The target is a reverse transcriptase zinc-binding domain-containing protein from Solanaceae, and the sequence used here may cover just one domain of it. The binder is a helical minibinder of 76 residues.

Target sequence: MIRQIYYLMLGQLPRVEWKLFMFGDEARAKAKFTMWLCFQDRMMTSDRLTRWGMQVDTLCVLCQSYDESRNHMFVECEFAKSIWKRILQWMQRQPYCANSWDQHWKWGVEHAKGKSRSATVFKMVYAETMHMIWNERNLRIFEKRSREVEELARNVACVCNVRASAQTRTLMQQLKL

Starting binder: MSREEIIKIAEELERVVDKKLEKGEIKNMEDVAETSNSFLLGKPDLTLPQIYEVQYSDDLEEIFLKMLKRVDKKLQ

Predicted complex (target, then binder):
């Protein structure tokens, strides 16, 4: 009930192209919240924590090559790119590799448009993938554990298969890792 | 953290957001997100993992639903 109300009310947010990701699919509320923070550039990434005045390690724990920011972690990071490559392979979609945050979210919107089962599945997978990248980042920092790209892709697929509606379940079941 | 502790923090956050909304300091959902992050990061007794635990709790999500409804009505 509350989550259904949440989804209906999100359709009343200010007009932005990416708000279509906030409703019409079965992604978990926490995944949509992570994605919403990311679209707003309000994730608690280390660059933002440093601007807040915290003393935190700024190196991206996913690739260990560049400083963490929204643009790096979700777009430029080689580990994140590998996750997206594996997810797109699972979905049987053409490979795509954005070079900027603007390219990334516009690509996402383009594939999420409409009410088709394919667009609905894409919206759910997009949100859950964004959340899984963030979750892996937190796992590495706070629990000193890491998972490989293949395991993360399987976890996204597992969550999406469990949550698929009757309308999308057949399509989800055809997508095997 | 216990759920009781999380609820207490979430209710305090709701009061902070309501106060800013009354003052006209909340103009969009970006302002809500910034208010939430600033509130949580400003709590001296919370570690960073605890801040993330609160941020992604069901209780904070319920507050976001209330805030979305109020902000949307005010902007109409």
């Amino acid at each position: 009930m509350i989550r259904q109300i949440y989804y209906l009310m999100l359709g009343q947010l200010p007009r932005v192209e990416w708000k279509l990701f906030m409703f019409g699919d079965e992604a978990r509320a926490k995944a949509k919240f992570t994605m919403w923070l990311c679209f707003q550039d309000r994730m608690m990434t280390s660059d933002r924590l440093t601007r807040w005045g915290m003393q935190v390690d700024t190196l991206c724990v996913l690739c260990q090559s560049y400083d963490e920011s929204r643009n790096h972690m979700f777009v430029e990071c080689e580990f994140a790119k590998s996750i997206w490559k594996r997810i797109l392979q699972w979905m049987q979609r053409q490979p795509y590799c954005a070079n900027s945050w603007d390219q990334h979210w516009k690509w996402g919107v383009e594939h999420a448009k409409g009410k088709s089962r394919s667009a609905t599945v894409f919206k759910m997978v997009y949100a859950e993938t964004m959340h899984m990248i963030w979750n892996e980042r937190n796992l590495r920092i706070f629990e000193k554990r890491s998972r490989e790209v293949e395991e993360l892709a399987r976890n996204v697929a597992c969550v999406c298969n469990v949550r698929a509606s009757a309308q999308t379940r057949t399509l989800m079941q055809q997508l095997k890792l | 953290m216990s759920r009781e502790e999380i609820i207490k923090i979430a209710e305090e956050l709701e009061r902070v957001v309501d106060k800013k909304l009354e003052k006209g300091e909340i103009k969009n959902m970006e302002d809500v997100a910034e208010t939430s992050n600033s509130f949580l990061l400003g709590k001296p007794d919370l570690t960073l993992p605890q801040i993330y635990e609160v941020q992604y709790s069901d209780d904070l999500e319920e507050i976001f639903l209330k805030m979305l409804k109020r902000v949307d009505k005010k902007l109409q």

The site on the target is mostly helical. It mixes nonpolar side chains, including Phe33, Trp36, Met44 and Phe142, with charged ones such as Lys30, Arg42 and Glu143. Every structure and binding outcome here comes from computation, not experiment. Each candidate makes substitutions in the best binder so far, the incumbent, and is compared with it.

## Candidate 1: Pro49→Tyr

Tyrosine replaces Pro49 in binder helix 3. The starting design cannot be placed reliably on the target, so the proline's contacts are unknown. Computed binding goes up, and this candidate becomes the incumbent. Tyr49 rests against target Phe142. The gain may come from this contact, from removing a helix-disrupting proline, or from both.

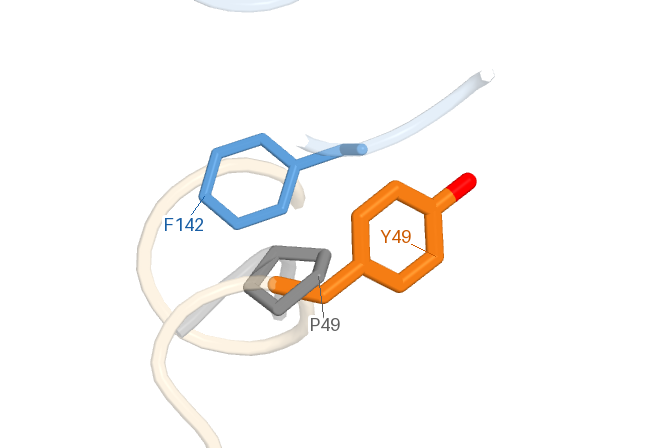
Pro49→Tyr beside target Phe142, with the old side chain in gray, the new one in orange and the target in blue. The close-ups each come from a single predicted structure, whose polar contacts are dashed; the text counts only contacts that most of the models share.

## Candidate 2: Tyr49→Lys and Tyr56→Asp

Both substitutions are in helix 3, where Tyr49 touches target Phe142. Binder Tyr56 lies against target Phe33, His131 and Trp134 and hydrogen-bonds to Thr34 and Trp134. The candidate is predicted to bind far more tightly, and both substitutions carry forward.

Lys49 keeps the contact with target Phe142 and adds a salt bridge to Glu143, while Asp56 hydrogen-bonds to target His131. Binder Leu40 and Tyr52 now meet target Met44, and Tyr52 trades a hydrogen bond to target Asn135 for one to the Met44 backbone. Lysine plausibly suits its place by combining a nonpolar stem with a charged tip, and the smaller aspartate may let the helix settle differently. Neither can be credited alone.

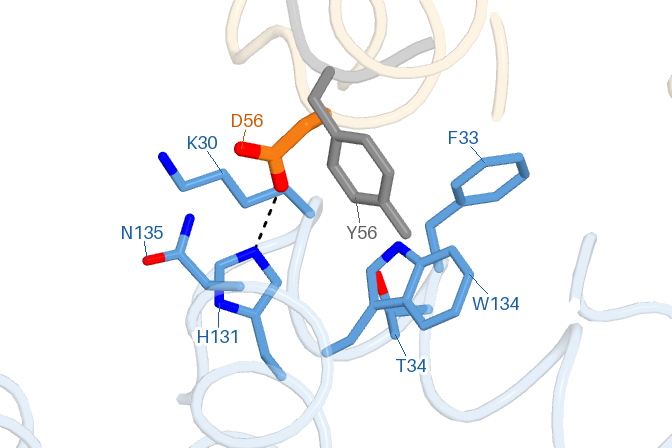
Tyr56→Asp with target Lys30, Phe33, Thr34, His131, Trp134 and Asn135.

## Candidate 3: Glu61→Ala

Glu61 in helix 4, which touches target Ala29, is shortened to alanine. This is expected to enhance affinity greatly, giving a new incumbent.

Ala61 fits against target Ala29, Lys30 and Phe33. The salt bridge with target Lys30 passes from binder Asp58 to Asp56, Asp58 gains a hydrogen bond to the target's Ala29 backbone, and binder Met29 reaches target Trp18. A methyl group probably allows a close approach where glutamate would have to bury both bulk and charge.

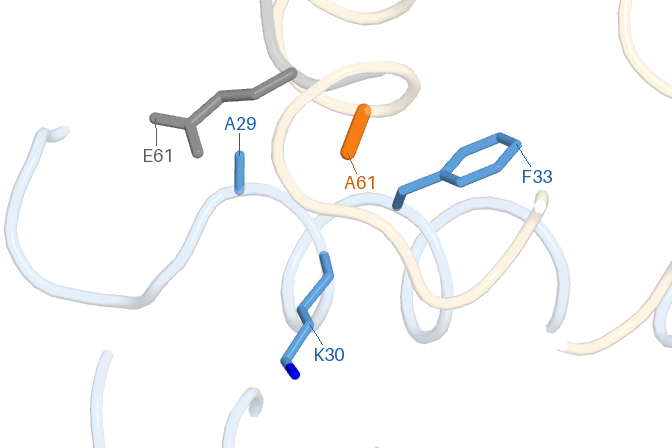
Glu61→Ala with target Ala29, Lys30 and Phe33.

## Candidate 4: Asp58→Glu

Asp58 in helix 4 touches target Lys30 and hydrogen-bonds to the backbone of Ala29 and Lys30. Lengthening it to glutamate leaves computed binding about the same, so the incumbent stays. Glu58 keeps those hydrogen bonds and lies against target Arg28 and Ala29, suggesting that either acid can serve.

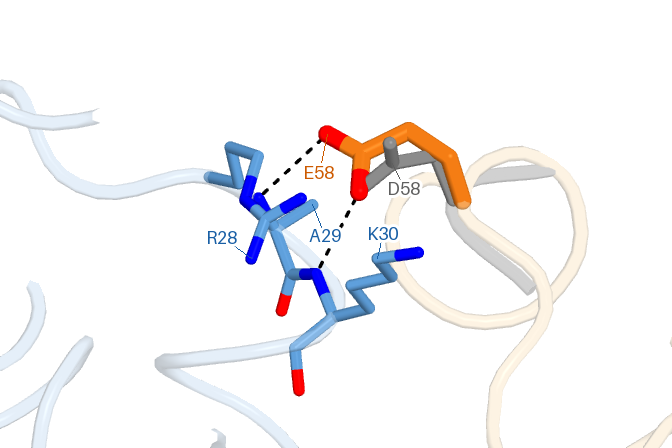
Asp58→Glu with target Arg28, Ala29 and Lys30.

## Candidate 5: Glu30→Ala and Glu34→Asp

In helix 2, Glu30 only grazes target Gln40 and Arg42, while Glu34 forms a salt bridge with that arginine. The pair of substitutions scores about level with the incumbent and is not kept. Ala30 remains marginal, and Asp34 retains the bridge while resting against target Arg42, which may be why little changes.

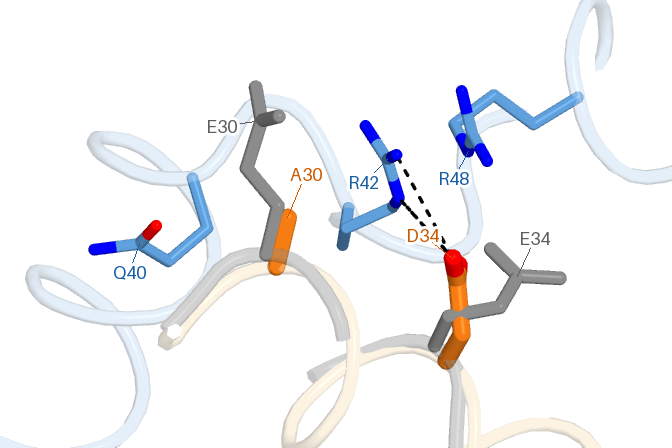
Glu30→Ala and Glu34→Asp with target Gln40, Arg42 and Arg48.

## Candidate 6: Asp58→Tyr and Leu75→Tyr

Tyrosines replace two helix 4 residues: Asp58, which bonds to the target backbone at Ala29 and Lys30, and Leu75, which has no lasting contact. The pair is predicted to weaken binding and is dropped.

Tyr58 makes no stable contact, and the Tyr75 backbone hydrogen-bonds to target Arg15. Binder Gln55 and Glu62 pick up target Leu37 and Ala29, respectively, while Tyr52 leaves target Asn138. Losing the acid's hydrogen bonds is a plausible cause, but Tyr75 may contribute.

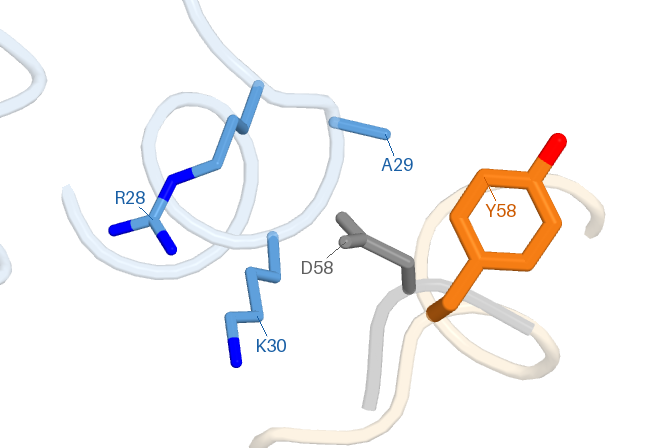
Asp58→Tyr with target Arg28, Ala29 and Lys30.

## Candidate 7: Gly42→Ser and Gln76→Thr

Gly42 in helix 2 brushes target Trp52, and the binder's terminal Gln76 brushes target Lys19. Predicted affinity hardly moves, and the incumbent stands. Serine and threonine make the same glancing contacts, probably too slight to matter.

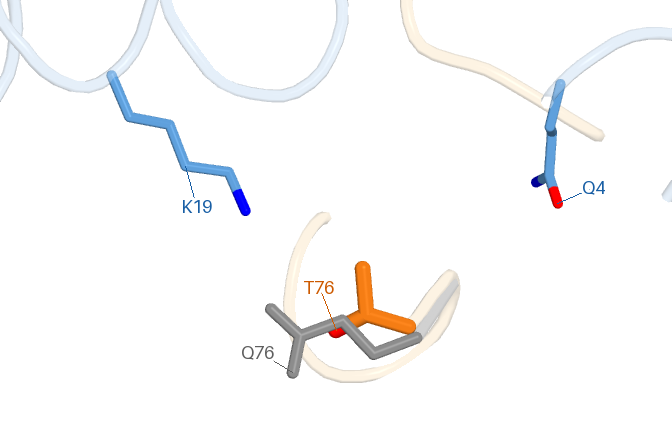
Gln76→Thr with target Gln4 and Lys19.

## Candidate 8: Gln55→Met

Methionine replaces Gln55 of helix 3, which sits against target Phe33 and Met44. The candidate scores much like the incumbent and is set aside. Met55 keeps both partners. Binder Glu30 gains a salt bridge to target Arg42 and Asn37 a hydrogen bond to target Arg48, while Tyr52 loses target Asn138. Side-chain length may matter more here than polarity.

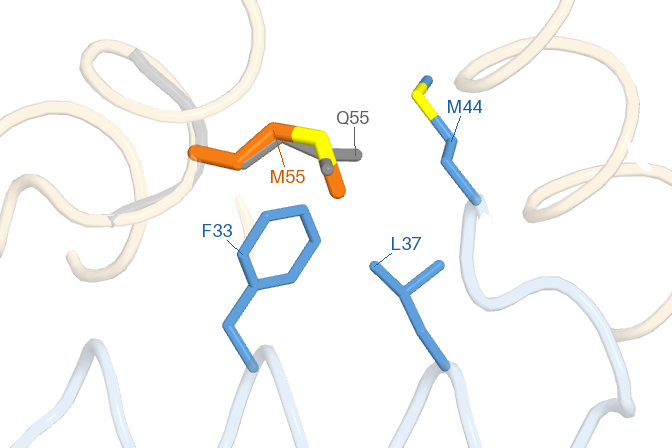
Gln55→Met with target Phe33, Leu37 and Met44.

## Candidate 9: Glu34→Lys

This substitution reverses the charge of helix 2's salt-bridge partner for target Arg42. Computed binding is essentially unchanged, and Glu34 is retained. Lys34 hardly reaches the arginine, but binder Glu30 takes over the bridge, possibly making up for the loss.

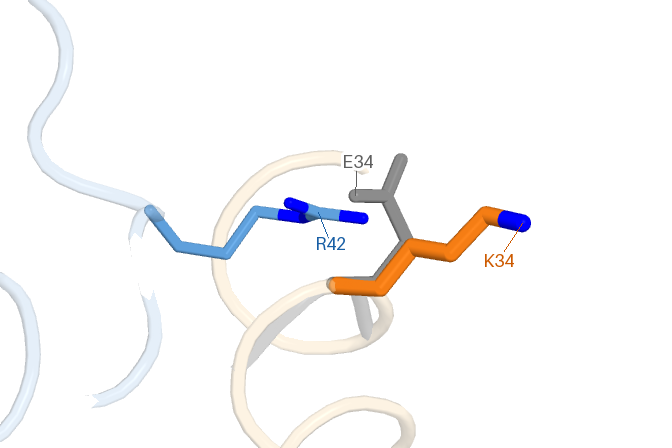
Glu34→Lys with target Arg42.

## Candidate 10: Glu30→Lys

The same reversal is applied to Glu30, on the fringe of target Gln40 and Arg42. It is expected to have little effect on affinity and is not adopted. Lys30 leans on target Gln40. With binder Glu34 still present to pair with the arginine, the charge here appears dispensable.

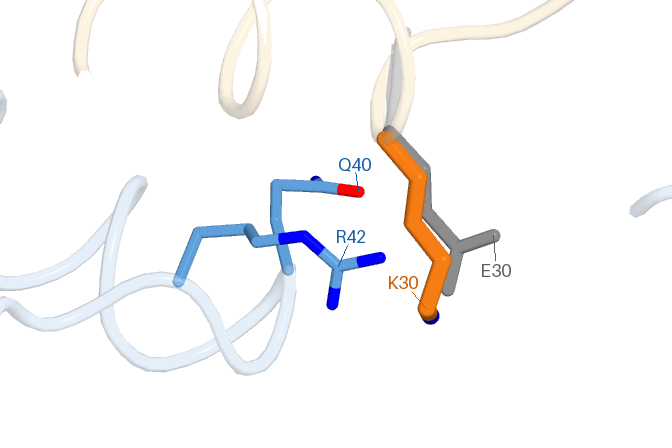
Glu30→Lys with target Gln40 and Arg42.

## Candidate 11: Leu65→Gln

A polar side chain replaces Leu65 of helix 4, which nestles among target Met22, Ala29 and Lys32. The candidate is predicted to bind about as tightly as the incumbent, which remains. Gln65 hydrogen-bonds to the target's Met22 backbone. That bond may offset the lost leucine packing, along with the contacts that binder Tyr52, Gln55 and Asp58 lose with target Asn138, Phe33 and Ala29, respectively.

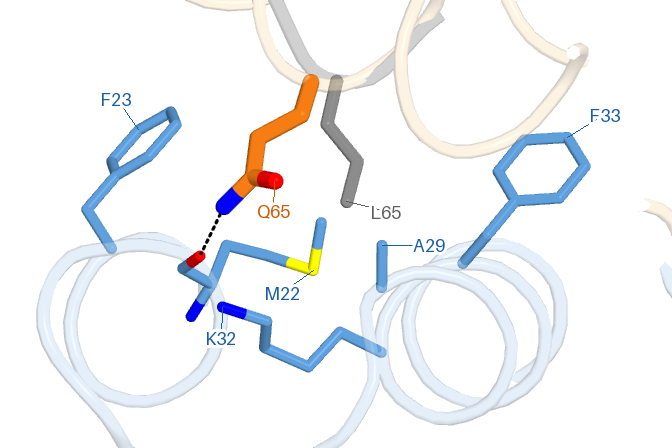
Leu65→Gln with target Met22, Phe23, Ala29, Lys32 and Phe33.

## Candidate 12: Gly42→Tyr and Lys69→Phe

Aromatic rings replace Gly42, which skims target Trp52, and Lys69 of helix 4, which touches target Phe23. Computed binding holds roughly steady, so neither is kept. Tyr42 lies against target Trp52 and Phe69 spreads over target Trp18, Lys19, Met22 and Phe23, while binder Leu65 loses target Lys32. The contacts do not explain why the added packing brings no gain.

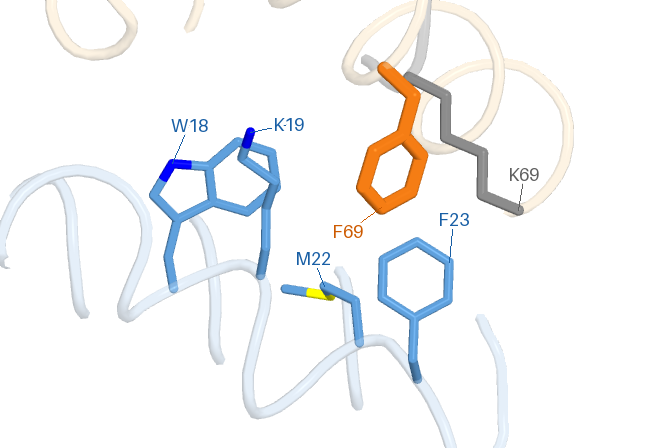
Lys69→Phe with target Trp18, Lys19, Met22 and Phe23.

## Candidate 13: Lys27→Ala and Lys69→Ser

Binder Lys27 sits in a loop without a regular target partner, and Lys69 touches target Phe23. Shortening both makes little difference to predicted binding, and the incumbent holds. Neither new residue keeps a stable contact, so the one with target Phe23 seems expendable.

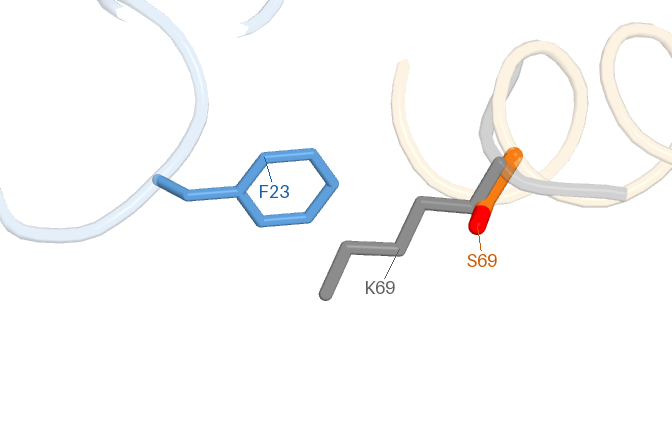
Lys69→Ser with target Phe23.

## Candidate 14: Asn28→Asp

Asn28, a binder loop residue with no persistent contact, gives way to its acidic counterpart. The result scores on a par with the incumbent and is not carried forward. Asp28 only just reaches target Arg15, probably too loosely for the opposite charges to help.

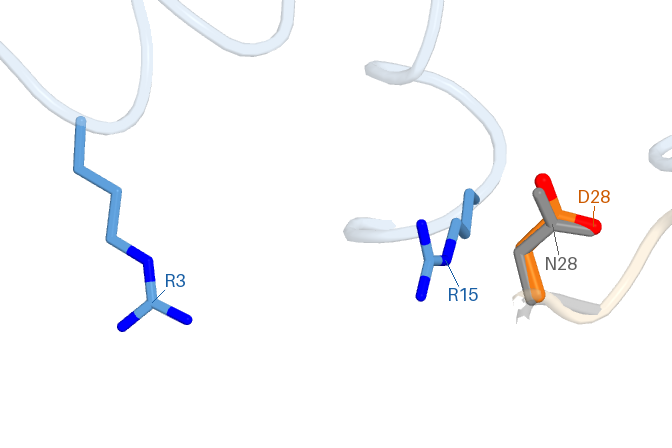
Asn28→Asp with target Arg3 and Arg15.

## Candidate 15: Glu62→Ile and Leu75→Asp

In helix 4, Glu62 grazes target Ala29 and Leu75 has no consistent partner. Computed binding goes down with these substitutions, and the incumbent stays.

Ile62 still only grazes target Ala29, while Asp75 hydrogen-bonds to target Tyr7. Binder Gln55 gains target Leu37, Tyr52 loses target Asn138, and Asp58 loses its bond to target Ala29. Candidate 11 tolerates both losses, so they are a poor explanation. As in candidate 6, a new contact at position 75 may shift the binder unfavorably, but neither candidate isolates that position.

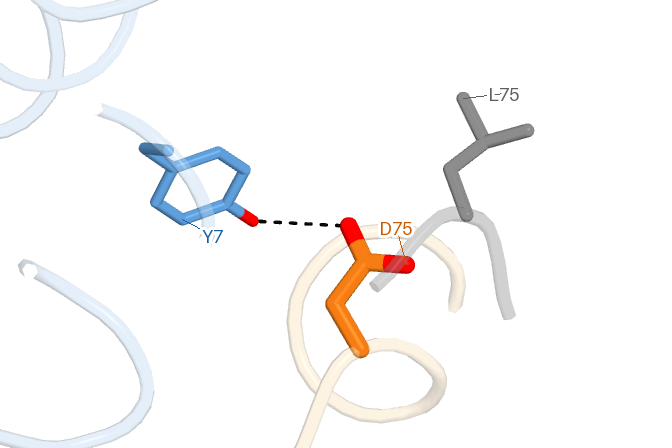
Leu75→Asp with target Tyr7, the old binder superimposed on the new pose.

## Candidate 16: Tyr52→Thr and Lys69→Trp

Tyr52 in helix 3 contacts target Met44, Trp134, Arg137, Asn138 and Phe142, hydrogen-bonding to Arg137 and the Met44 backbone. Binder Lys69 touches target Phe23. Replacing both leaves expected affinity about where it is, and the pair is not kept.

Thr52 retains only target Asn138 and Phe142, Trp69 covers target Trp18, Lys19 and Met22, and binder Asp56 loses its bridge to target Lys30. The tryptophan may compensate, or Tyr52 may matter less than its contacts suggest.

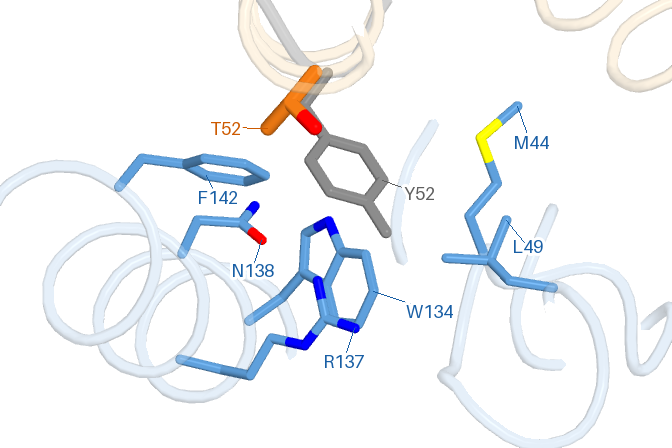
Tyr52→Thr with target Met44, Leu49, Trp134, Arg137, Asn138 and Phe142.

## Candidate 17: Glu34→Gln

A neutral amide replaces the helix 2 acid that pairs with target Arg42. Computed binding shows no clear change, leaving the incumbent in place. Gln34 hydrogen-bonds to the same arginine. Since aspartate and lysine are also tolerated, a salt bridge from this position appears optional.

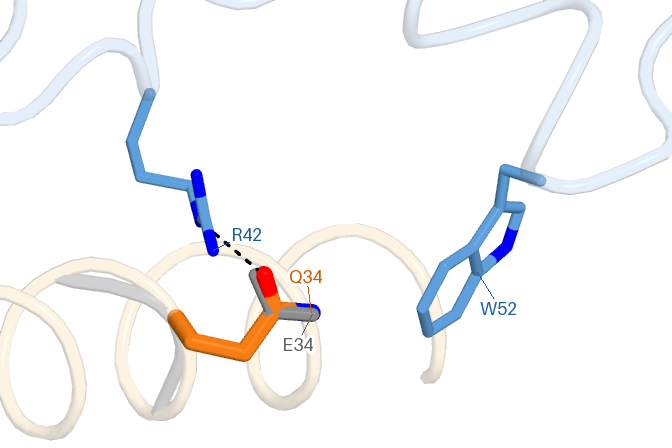
Glu34→Gln with target Arg42 and Trp52.

## The final design

Candidate 3 is the best overall. It carries Pro49→Lys, Tyr56→Asp and Glu61→Ala, scores far above the start and has a confidently predicted interface.

Final binder: MSREEIIKIAEELERVVDKKLEKGEIKNMEDVAETSNSFLLGKPDLTLKQIYEVQDSDDLAEIFLKMLKRVDKKLQ

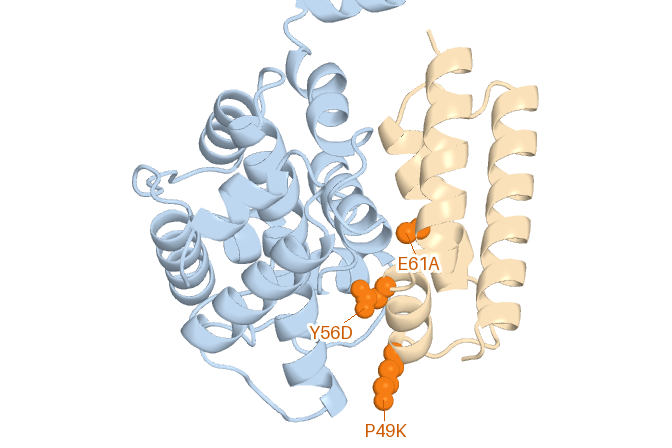
The final complex, with the target in pale blue, the binder in pale orange and the side chains that differ from the start as orange spheres.

## What this target wants

The predictions favor a nonpolar face built from helices 2, 3 and 4. Binder Met29, Val32, Ala33, Phe64 and Leu68 surround target Trp36, and binder Leu40, Leu41 and Ile51 cover target Met44. Leu48 meets target Phe142, and Leu60 meets target Phe33. None of these positions is varied, so their importance is inferred from contacts alone.

Around that face, the computed gains come with a small side chain at binder position 61 and with the combination of Lys49, beside target Phe142 and Glu143, and Asp56, beside target Lys30 and His131. Either acid at position 58 can bond to the target backbone. Binder positions 30, 34, 42, 55, 65 and 69 accept the alternatives tried, and extra aromatic bulk at 42 and 69 brings no predicted benefit.

The predictions argue against proline at 49 and glutamate at 61. Less certainly, because the evidence comes from paired substitutions, they also disfavor tyrosine at 56 or 58, isoleucine at 62, and tyrosine or aspartate at 75.